# Mutations in a nanobody designed against a Pseudomonas DUF5629 protein

Target, a DUF5629 domain-containing protein from an unclassified Pseudomonas: MTQTLLTTIPTSDMLVIDGLYTFDFRLEDQHLHITTTEGREEKRWNFDLQQLQAATFDEASQSWTLTDGTGEHRLVCMNGATGNNNDEDEADDDA

Starting nanobody binder, numbered sequentially rather than by an antibody scheme: EVQLVESGGGLVQAGGSLRLSCVASGITLGNHPMAWYRQPPGNERDWVATIRKEKLFLADSVKGRFTVSRDNAKNTLYLQMNSLEPEDTATYYCWDDYFGIWGQGTLVTVSS

Backbone model:
Amino acid sequence: MTQTLLTTIPTSDMLVIDGLYTFDFRLEDQHLHITTTEGREEKRWNFDLQQLQAATFDEASQSWTLTDGTGEHRLVCMNGATGNNNDEDEADDDA
Amino acid sequence: EVQLVESGGGLVQAGGSLRLSCVASGITLGNHPMAWYRQPPGNERDWVATIRKEKLFLADSVKGRFTVSRDNAKNTLYLQMNSLEPEDTATYYCWDDYFGIWGQGTLVTVSS
């Protein structure tokens, strides 16, 4: 069973695109819209269905590579961790 | 007026630790996503970590070595950096997502 961006993005807490995190993204009618704001700079990415379906997943980096009409982009879909539960074991601190 | 002021940078030897502080004024930290970025000399800013409510997101390059915490009583965001390596040398910036503002940055130099 092959992962797709269409099935991964709806369960993602945050995206990192070209090294920029964002919470401002939506998948609408199988089009992905991503926006980030850096003070006075606003950056936007838009991907249609064909571009999303052509995306490839790199297991070594745990990231997606996809292309719009202007270039290649790297996308990481992330979910947040609560406390220090980044590993399999739960960590207890005495502090 | 919203303002972010980073501090705690300095020269540290490889394997050492530093804790950076970002003191915010004019906003309440408990409501806004905030992040740390770093800019190595001669390179672009790279995302390091983001905190939103109780969830923490860390770049793979710093996972297991860095962590982020927030002290709402002091309106301060912290970046704890452990097991520092020379490639961690950079100016570290605090970012507030709601106002879209950066702090002035604090320089961390890790020597071998």
């Amino acid at each position: 069973m092959t992962q797709t961006l269409l099935t991964t993005i709806p369960t993602s807490d945050m995206l990192v695109i070209d090294g920029l995190y964002t919470f401002d993204f939506r998948l609408e009618d199988q089009h992905l819209h991503i926006t980030t704001t850096e003070g006075r700079e606003e950056k936007r990415w838009n991907f249609d269905l064909q571009q999303l379906q052509a995306a490839t997943f790199d297991e070594a980096s745990q990231s997606w590579t996809l292309t719009d009409g202007t270039g290649e982009h790297r996308l990481v879909c992330m979910n947040g961790a609560t406390g220090n539960n980044n590993d399999e074991d739960e960590a207890d601190d005495d502090a | 007026e919203v303002q972010l002021v980073e501090s705690g940078g300095g020269l540290v030897q490889a394997g050492g630790s530093l804790r950076l502080s970002c003191v915010a004024s004019g906003i309440t930290l408990g409501n806004h996503p905030m992040a740390w970025y770093r800019q190595p000399p001669g390179n672009e800013r790279d995302w390091v970590a983001t905190i939103r409510k109780e969830k923490l997101f860390l770049a793979d390059s710093v996972k297991g070595r860095f962590t982020v915490s927030r002290d709402n009583a002091k309106n301060t965001l912290y970046l704890q950096m452990n097991s520092l390596e020379p490639e961690d040398t950079a100016t570290y910036y605090c970012w507030d997502d709601y106002f879209g503002i950066w702090g002035q940055g604090t320089l961390v130099t890790v020597s071998s």

All structures and outcomes here are computational predictions, and none has been tested by experiment.

Round 1. The starting binder receives p.Ala35Val + p.Leu58Phe. Ala35, in CDR1, rests against target Tyr21, while Leu58, in CDR2, only grazes target Met78. The variant ranks worse than the start and has no reliable docked position. Both side chains grow, so crowding is possible, perhaps where the small alanine meets the tyrosine ring.

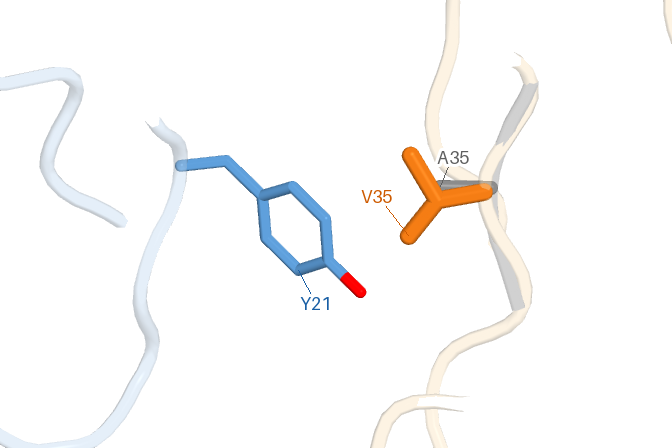
The p.Ala35Val mutation overlaid on the earlier pose near target Tyr21, with the old side chain gray, the new one orange and target residues blue. Here and below, any dashes link polar atoms that lie close in one sampled model; some don't hold up in repeat predictions, and the text doesn't count them.

Round 2. In p.Ala35Lys + p.Asp97Glu, both replaced residues, one in CDR1 and one in CDR3, contact target Tyr21. The modelled interaction gets weaker, and the binder cannot be placed with confidence. A long, charged lysine may fit poorly in the space of a methyl group, although the longer acid could also contribute.

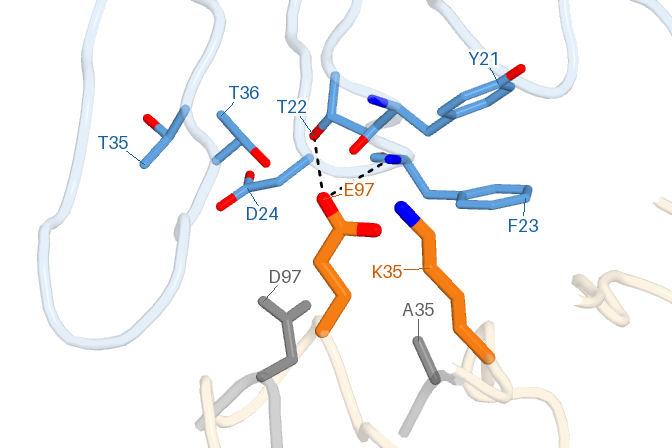
The p.Ala35Lys and p.Asp97Glu mutations with target Tyr21, Phe23 and Asp24.

Round 3. The mutations p.Phe57Ser + p.Leu58Thr alter adjacent CDR2 residues. Phe57 lies against target Asp13, Met14, Phe23, Met78, Asn79 and Gly80, whereas Leu58 just brushes Met78. This pair is predicted to destabilize the complex, leaving its arrangement uncertain. Serine probably cannot cover the broad, partly hydrophobic patch beneath the phenyl ring.

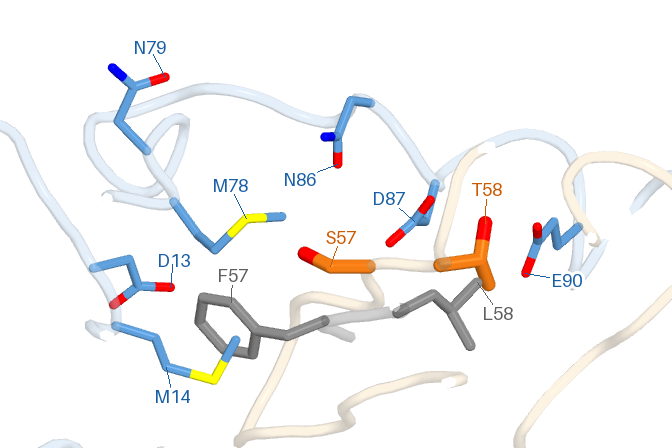
The p.Phe57Ser and p.Leu58Thr mutations with target Asp13, Met14, Met78 and Asn79.

Round 4. With p.Arg52Val + p.Gly100Asn, the binder gives up a CDR2 arginine that leans on target Phe23 and a CDR3 glycine in faint contact with target Gly39. It is predicted to bind worse, and no dependable pose emerges. Valine may lack the reach of arginine, or the loop may need the flexibility of glycine.

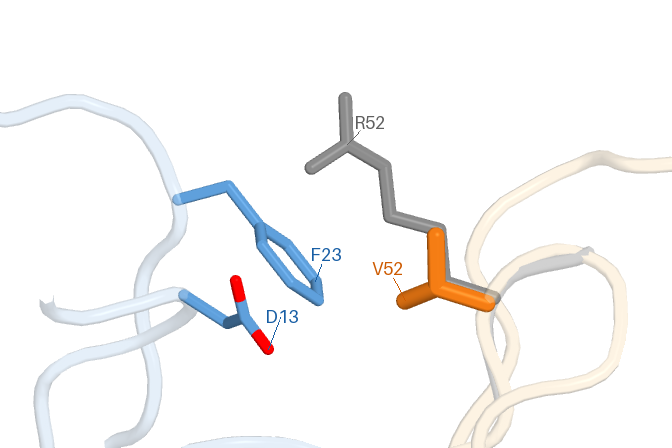
The p.Arg52Val mutation overlaid on the earlier pose, with target Asp13 and Phe23.

Round 5. The mutations are p.Pro33Ile + p.Leu56Gly. Pro33, in CDR1, touches target Phe23, and Leu56, in CDR2, forms a backbone-to-backbone hydrogen bond with target Ala81. The modelled interaction gets stronger, making this variant the running best. Ile33 now contacts both Tyr21 and Phe23, and Gly56 retains the hydrogen bond, which needs no side chain. Wider hydrophobic contact or a more accommodating backbone could explain the gain.

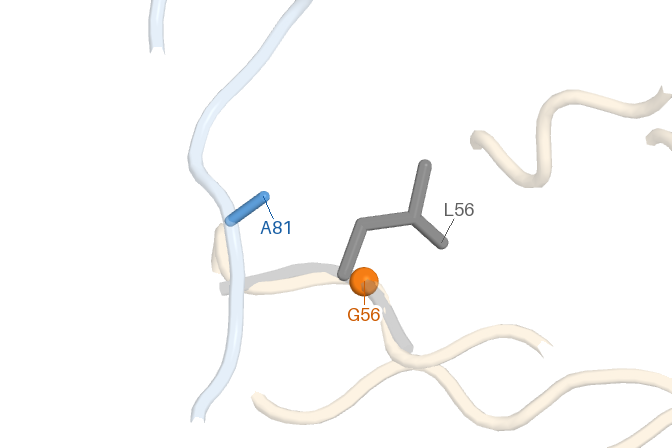
The p.Leu56Gly mutation beside target Ala81.

Round 6. Next comes p.Thr50Trp + p.Leu58Tyr. Thr50, in CDR2, sits against target Met14, Tyr21 and Phe23, and Leu58 makes marginal contact with Met78. The result ranks worse than the running best, without a trustworthy placement. An indole ring is plausibly too large for a site already bordered by target aromatic rings.

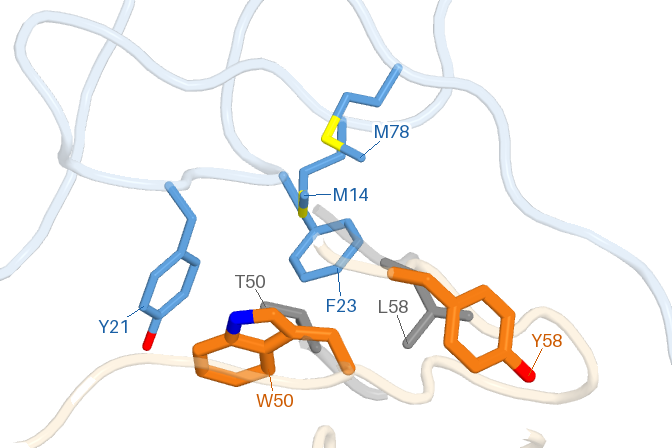
The p.Thr50Trp and p.Leu58Tyr mutations with target Met14, Tyr21, Phe23 and Met78.

Round 7. In p.Ala35Tyr + p.Lys55Asp, the alanine contacts target Tyr21, while the CDR2 lysine forms a salt bridge with target Asp13 and touches Gly80 and Thr82. The binder is predicted to bind far worse, and its position is unresolved. Charge reversal likely turns attraction to Asp13 into repulsion, and tyrosine may crowd position 35.

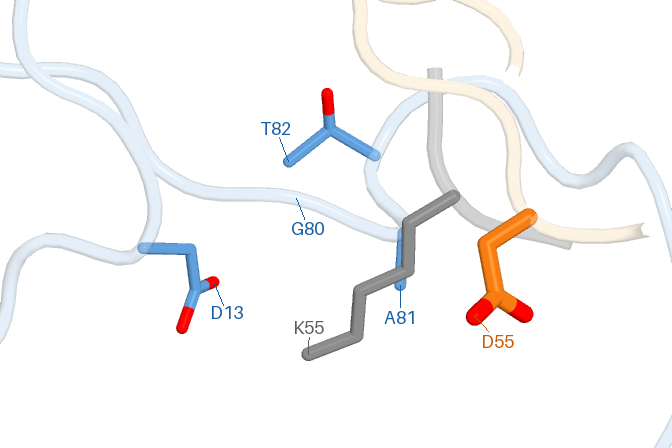
The p.Lys55Asp mutation with target Asp13, Gly80, Ala81 and Thr82.

Round 8. The pair p.Ile33Phe + p.Gly56Ser replaces the isoleucine touching target Tyr21 and Phe23 and the glycine hydrogen-bonded to target Ala81. The modelled interaction weakens. Phe33 keeps Phe23 but loses Tyr21, and Ser56 preserves the backbone bond. The flat ring may fit less well than a branched chain, or serine may restrict the backbone.

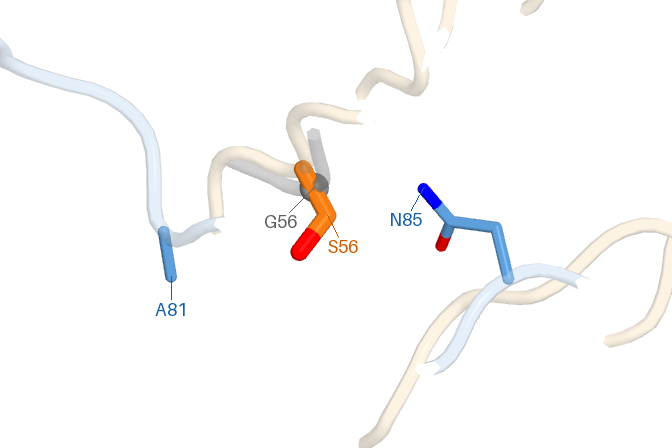
The p.Gly56Ser mutation near target Ala81 and Asn85, with the earlier binder overlaid on the new pose.

Round 9. The mutations p.Leu58Tyr + p.Tyr98Asp affect a leucine that skims target Met78 and a CDR3 tyrosine with no consistent target contact. Together they are predicted to stabilize the complex, and both enter the running best. The binder shifts: Tyr58 still only skims Met78, Asp98 has no regular partner, and Ile33 loses Tyr21. These contacts do not explain the gain. They do follow a setback with Tyr58 in round 6, which now points more toward Trp50.

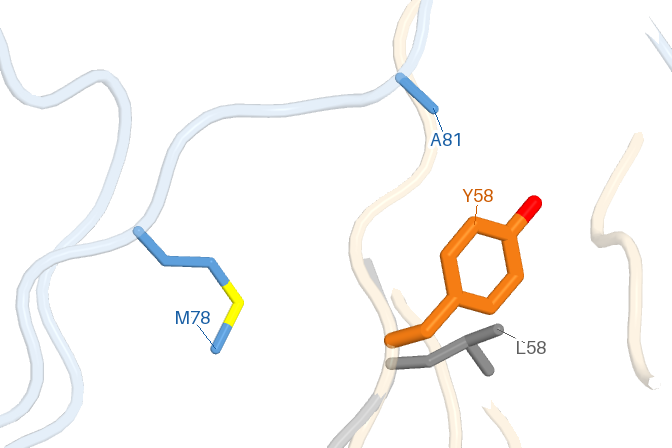
The p.Leu58Tyr mutation with target Met78 and Ala81.

Round 10. In p.Ile33Leu + p.Lys55Gly, the isoleucine rests on target Phe23, and the lysine pairs with target Asp13 and touches Gly80. The variant ranks far worse and yields no credible docking. Loss of the salt bridge seems a likelier cause than the conservative change at position 33, though the two are not separated.

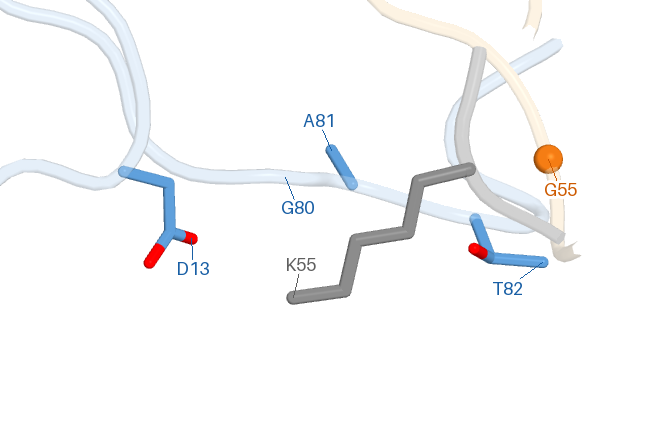
The p.Lys55Gly mutation with target Asp13, Gly80, Ala81 and Thr82.

Round 11. The binder receives p.Arg52Gly + p.Tyr58Trp, where Arg52 contacts target Phe23 and Tyr58 lightly touches target Met78. The modelled interaction gets much weaker. In a shifted pose, Gly52 has no stable contact and Trp58 meets target Asn84, Asn85 and Asn86. Binder Tyr37 gains contact with target Leu20 and a hydrogen bond to the Tyr21 backbone, and binder Trp95 also hydrogen-bonds to Tyr21. These additions apparently fail to offset the lost arginine or the displacement.

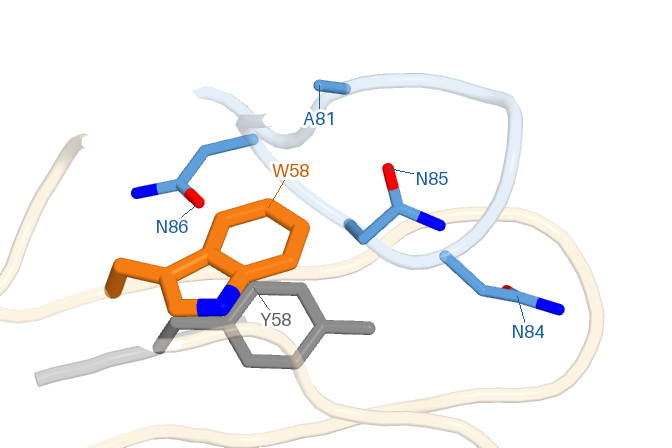
The p.Tyr58Trp mutation with target Ala81, Asn84, Asn85 and Asn86.

Round 12. The mutations are p.Gly56Ser + p.Asp97Tyr. Gly56 makes the backbone bond to target Ala81, and Asp97 both touches and hydrogen-bonds to target Tyr21. Strong destabilization of the complex is predicted, with no convincing pose. Since Ser56 still allows docking in round 8, the bulky replacement for the short aspartate is the likelier culprit.

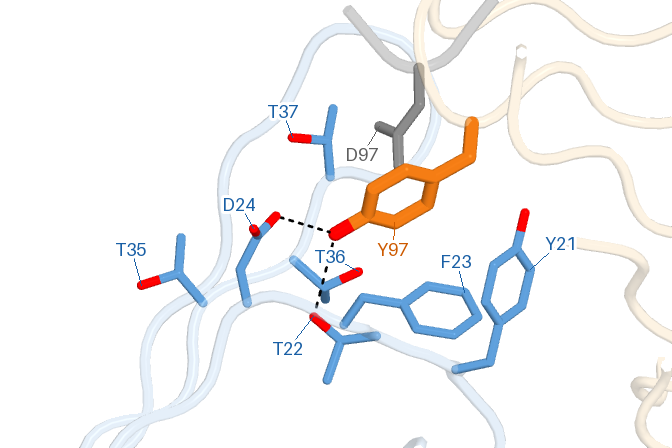
The p.Asp97Tyr mutation with target Tyr21, Phe23, Asp24 and Thr37.

Round 13. The same positions, bonded to target Ala81 and Tyr21 respectively, change through p.Gly56Thr + p.Asp97Glu. This variant ranks worse. Both residues retain their contacts in a shifted pose, and binder Trp95 gains packing and a hydrogen bond with Tyr21. The contacts do not account for the decline, although the longer acid or branched threonine might impose strain.

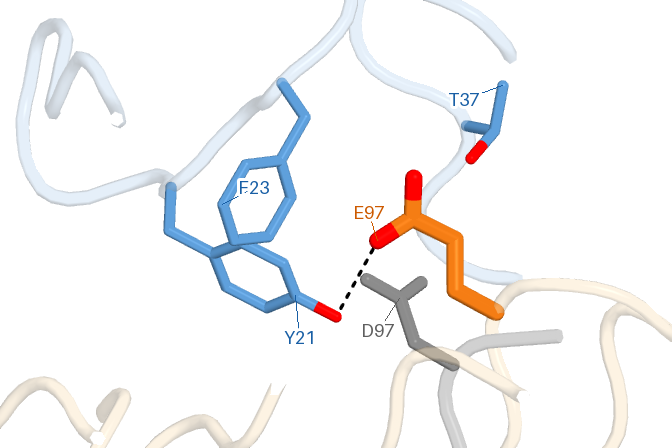
The p.Asp97Glu mutation with target Tyr21, Phe23 and Thr37.

Round 14. In p.Phe57Val + p.Tyr58Asp, the phenylalanine spans target Asp13, Met14, Phe23 and Met78 through Gly80, while the tyrosine grazes Met78. The binder is predicted to bind far worse and lacks a well-defined position. Valine is hydrophobic but presumably too small to replace the ring, and the added charge may be unfavorable against this acidic target.

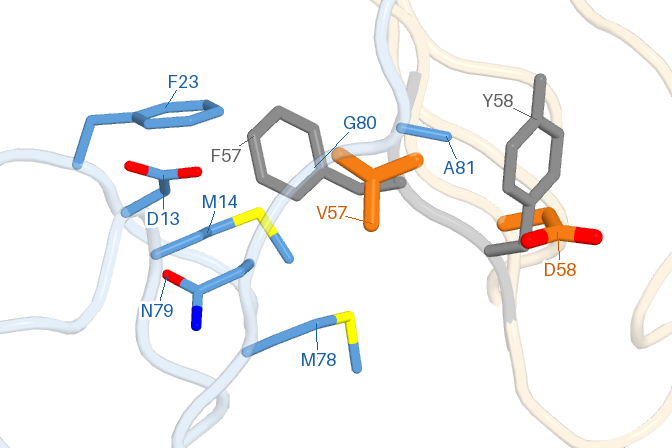
The p.Phe57Val and p.Tyr58Asp mutations overlaid on the earlier pose, with target Asp13, Met14, Phe23 and Met78.

Round 15. The pair p.Ile33Glu + p.Lys55Thr removes the isoleucine against target Phe23 and the lysine that contacts target Asp13 and Gly80. The modelled interaction weakens greatly, and docking becomes uncertain. Threonine cannot form the salt bridge, and glutamate probably suits the face of Phe23 poorly. Every replacement of Lys55 so far accompanies a large decline.

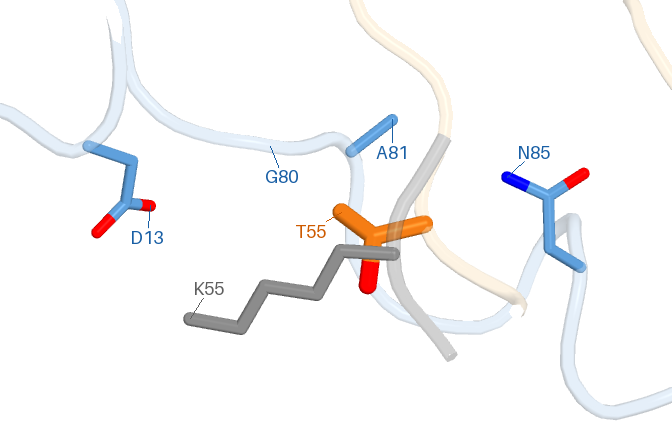
The p.Lys55Thr mutation with target Asp13, Gly80, Ala81 and Asn85.

Round 16. With p.Gly56Leu + p.Phe99Asp, the glycine bonded to target Ala81 reverts to leucine, and a CDR3 phenylalanine without lasting target contact becomes acidic. The design ranks worse. The pose moves, Leu56 keeps the backbone bond, and Asp99 finds no steady partner. The contacts offer no explanation, though the result fits a preference for glycine at position 56.

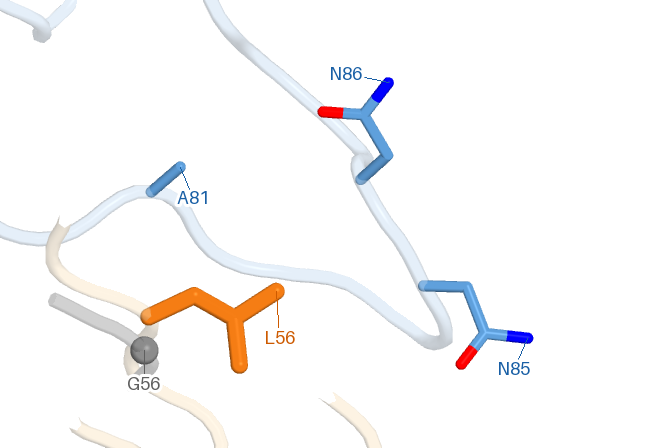
The p.Gly56Leu mutation with target Ala81, Asn85 and Asn86.

Round 17. In p.Thr50Ile + p.Phe57Asp, the threonine touches target Tyr21 and Phe23, and the phenylalanine covers the patch around target Asp13, Met14 and Phe23. These mutations are predicted to destabilize the complex severely, and no reliable pose remains. Aspartate removes the ring and would put negative charge near Asp13, which may mask any effect of Ile50.

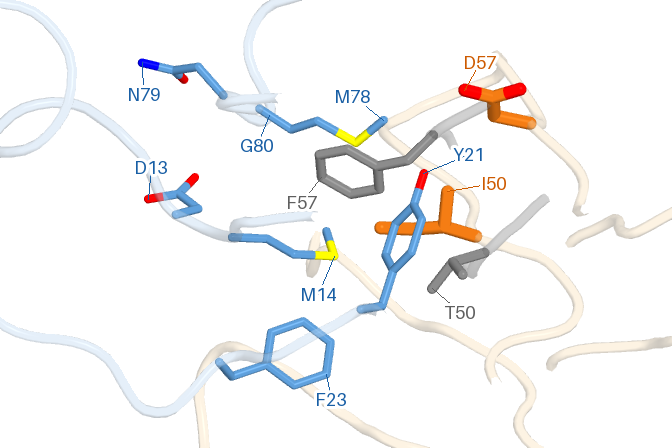
The p.Thr50Ile and p.Phe57Asp mutations with target Asp13, Met14, Tyr21 and Phe23.

Round 18. The mutations p.Thr50Val + p.Phe99Asn replace the threonine against target Tyr21 and Phe23 and a phenylalanine with no persistent target contact. The variant is predicted to bind better and becomes the running best. Val50 keeps both aromatic contacts, Asn99 has no steady partner, and the pose shifts, with framework Trp47 gaining a hydrogen bond to the target Gly19 backbone. Exchanging a hydroxyl for a methyl plausibly suits the rings without adding much bulk, although Asn99 may contribute indirectly.

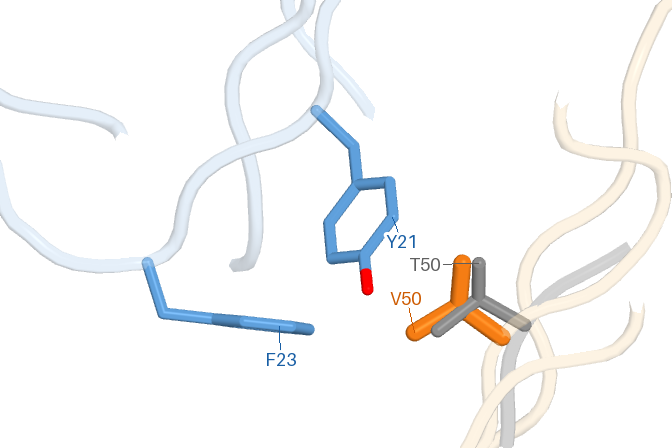
The p.Thr50Val mutation with target Tyr21 and Phe23.

Round 19. The pair p.Val50Thr + p.Gly56Leu restores starting residues at the valine touching target Tyr21 and Phe23 and the glycine bonded to target Ala81. The outcome ranks far worse. Both positions keep their contacts, but the binder shifts and its Trp47 loses the bond to target Gly19. Since Asn99 remains, this supports a role for Val50, Gly56 or both, perhaps in seating the binder.

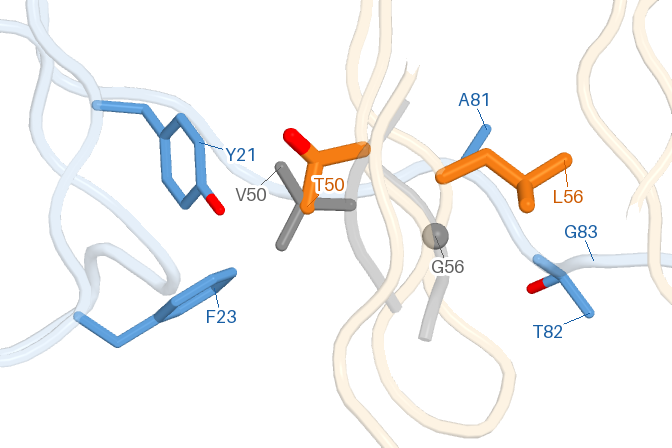
The p.Val50Thr and p.Gly56Leu mutations with target Tyr21, Phe23, Ala81 and Thr82.

The overall best is the round 18 design, which ranks far better than the start and has a confidently predicted interface. It carries p.Pro33Ile + p.Thr50Val + p.Leu56Gly + p.Leu58Tyr + p.Tyr98Asp + p.Phe99Asn.

Final binder sequence: EVQLVESGGGLVQAGGSLRLSCVASGITLGNHIMAWYRQPPGNERDWVAVIRKEKGFYADSVKGRFTVSRDNAKNTLYLQMNSLEPEDTATYYCWDDDNGIWGQGTLVTVSS

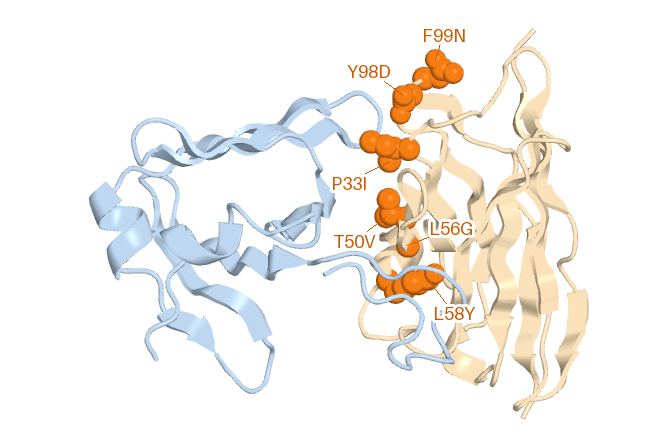
The whole final complex, with the target pale blue, the binder pale orange and side chains that differ from the start as orange spheres.

The predictions favor close, mostly nonpolar coverage of target Tyr21 and Phe23, with the caveat that mutations are only tested in pairs. Binder Ala35, Tyr37, Trp47, Val50 and Asp97 surround Tyr21, while Ile33, Val50, Arg52 and Phe57 meet Phe23. Trp47 also touches target Val16 and hydrogen-bonds to the Gly19 backbone. The preferred side chains are small at position 35, branched and hydrophobic at 33, compact and nonpolar at 50, long at 52, and short and hydrogen-bonding at 97.

In CDR2, the models favor a positive Lys55 opposite target Asp13, a glycine at 56 bonding through its backbone to target Ala81, and a broad aromatic ring at 57 over target Met14 and its neighbors. Binder Tyr58, Asp98 and Asn99 accompany gains without clear contact roles. The predictions argue against enlarging positions 35 or 97, placing tryptophan at 50, shortening Arg52, removing the charge of Lys55, adding a side chain at 56 or shrinking Phe57.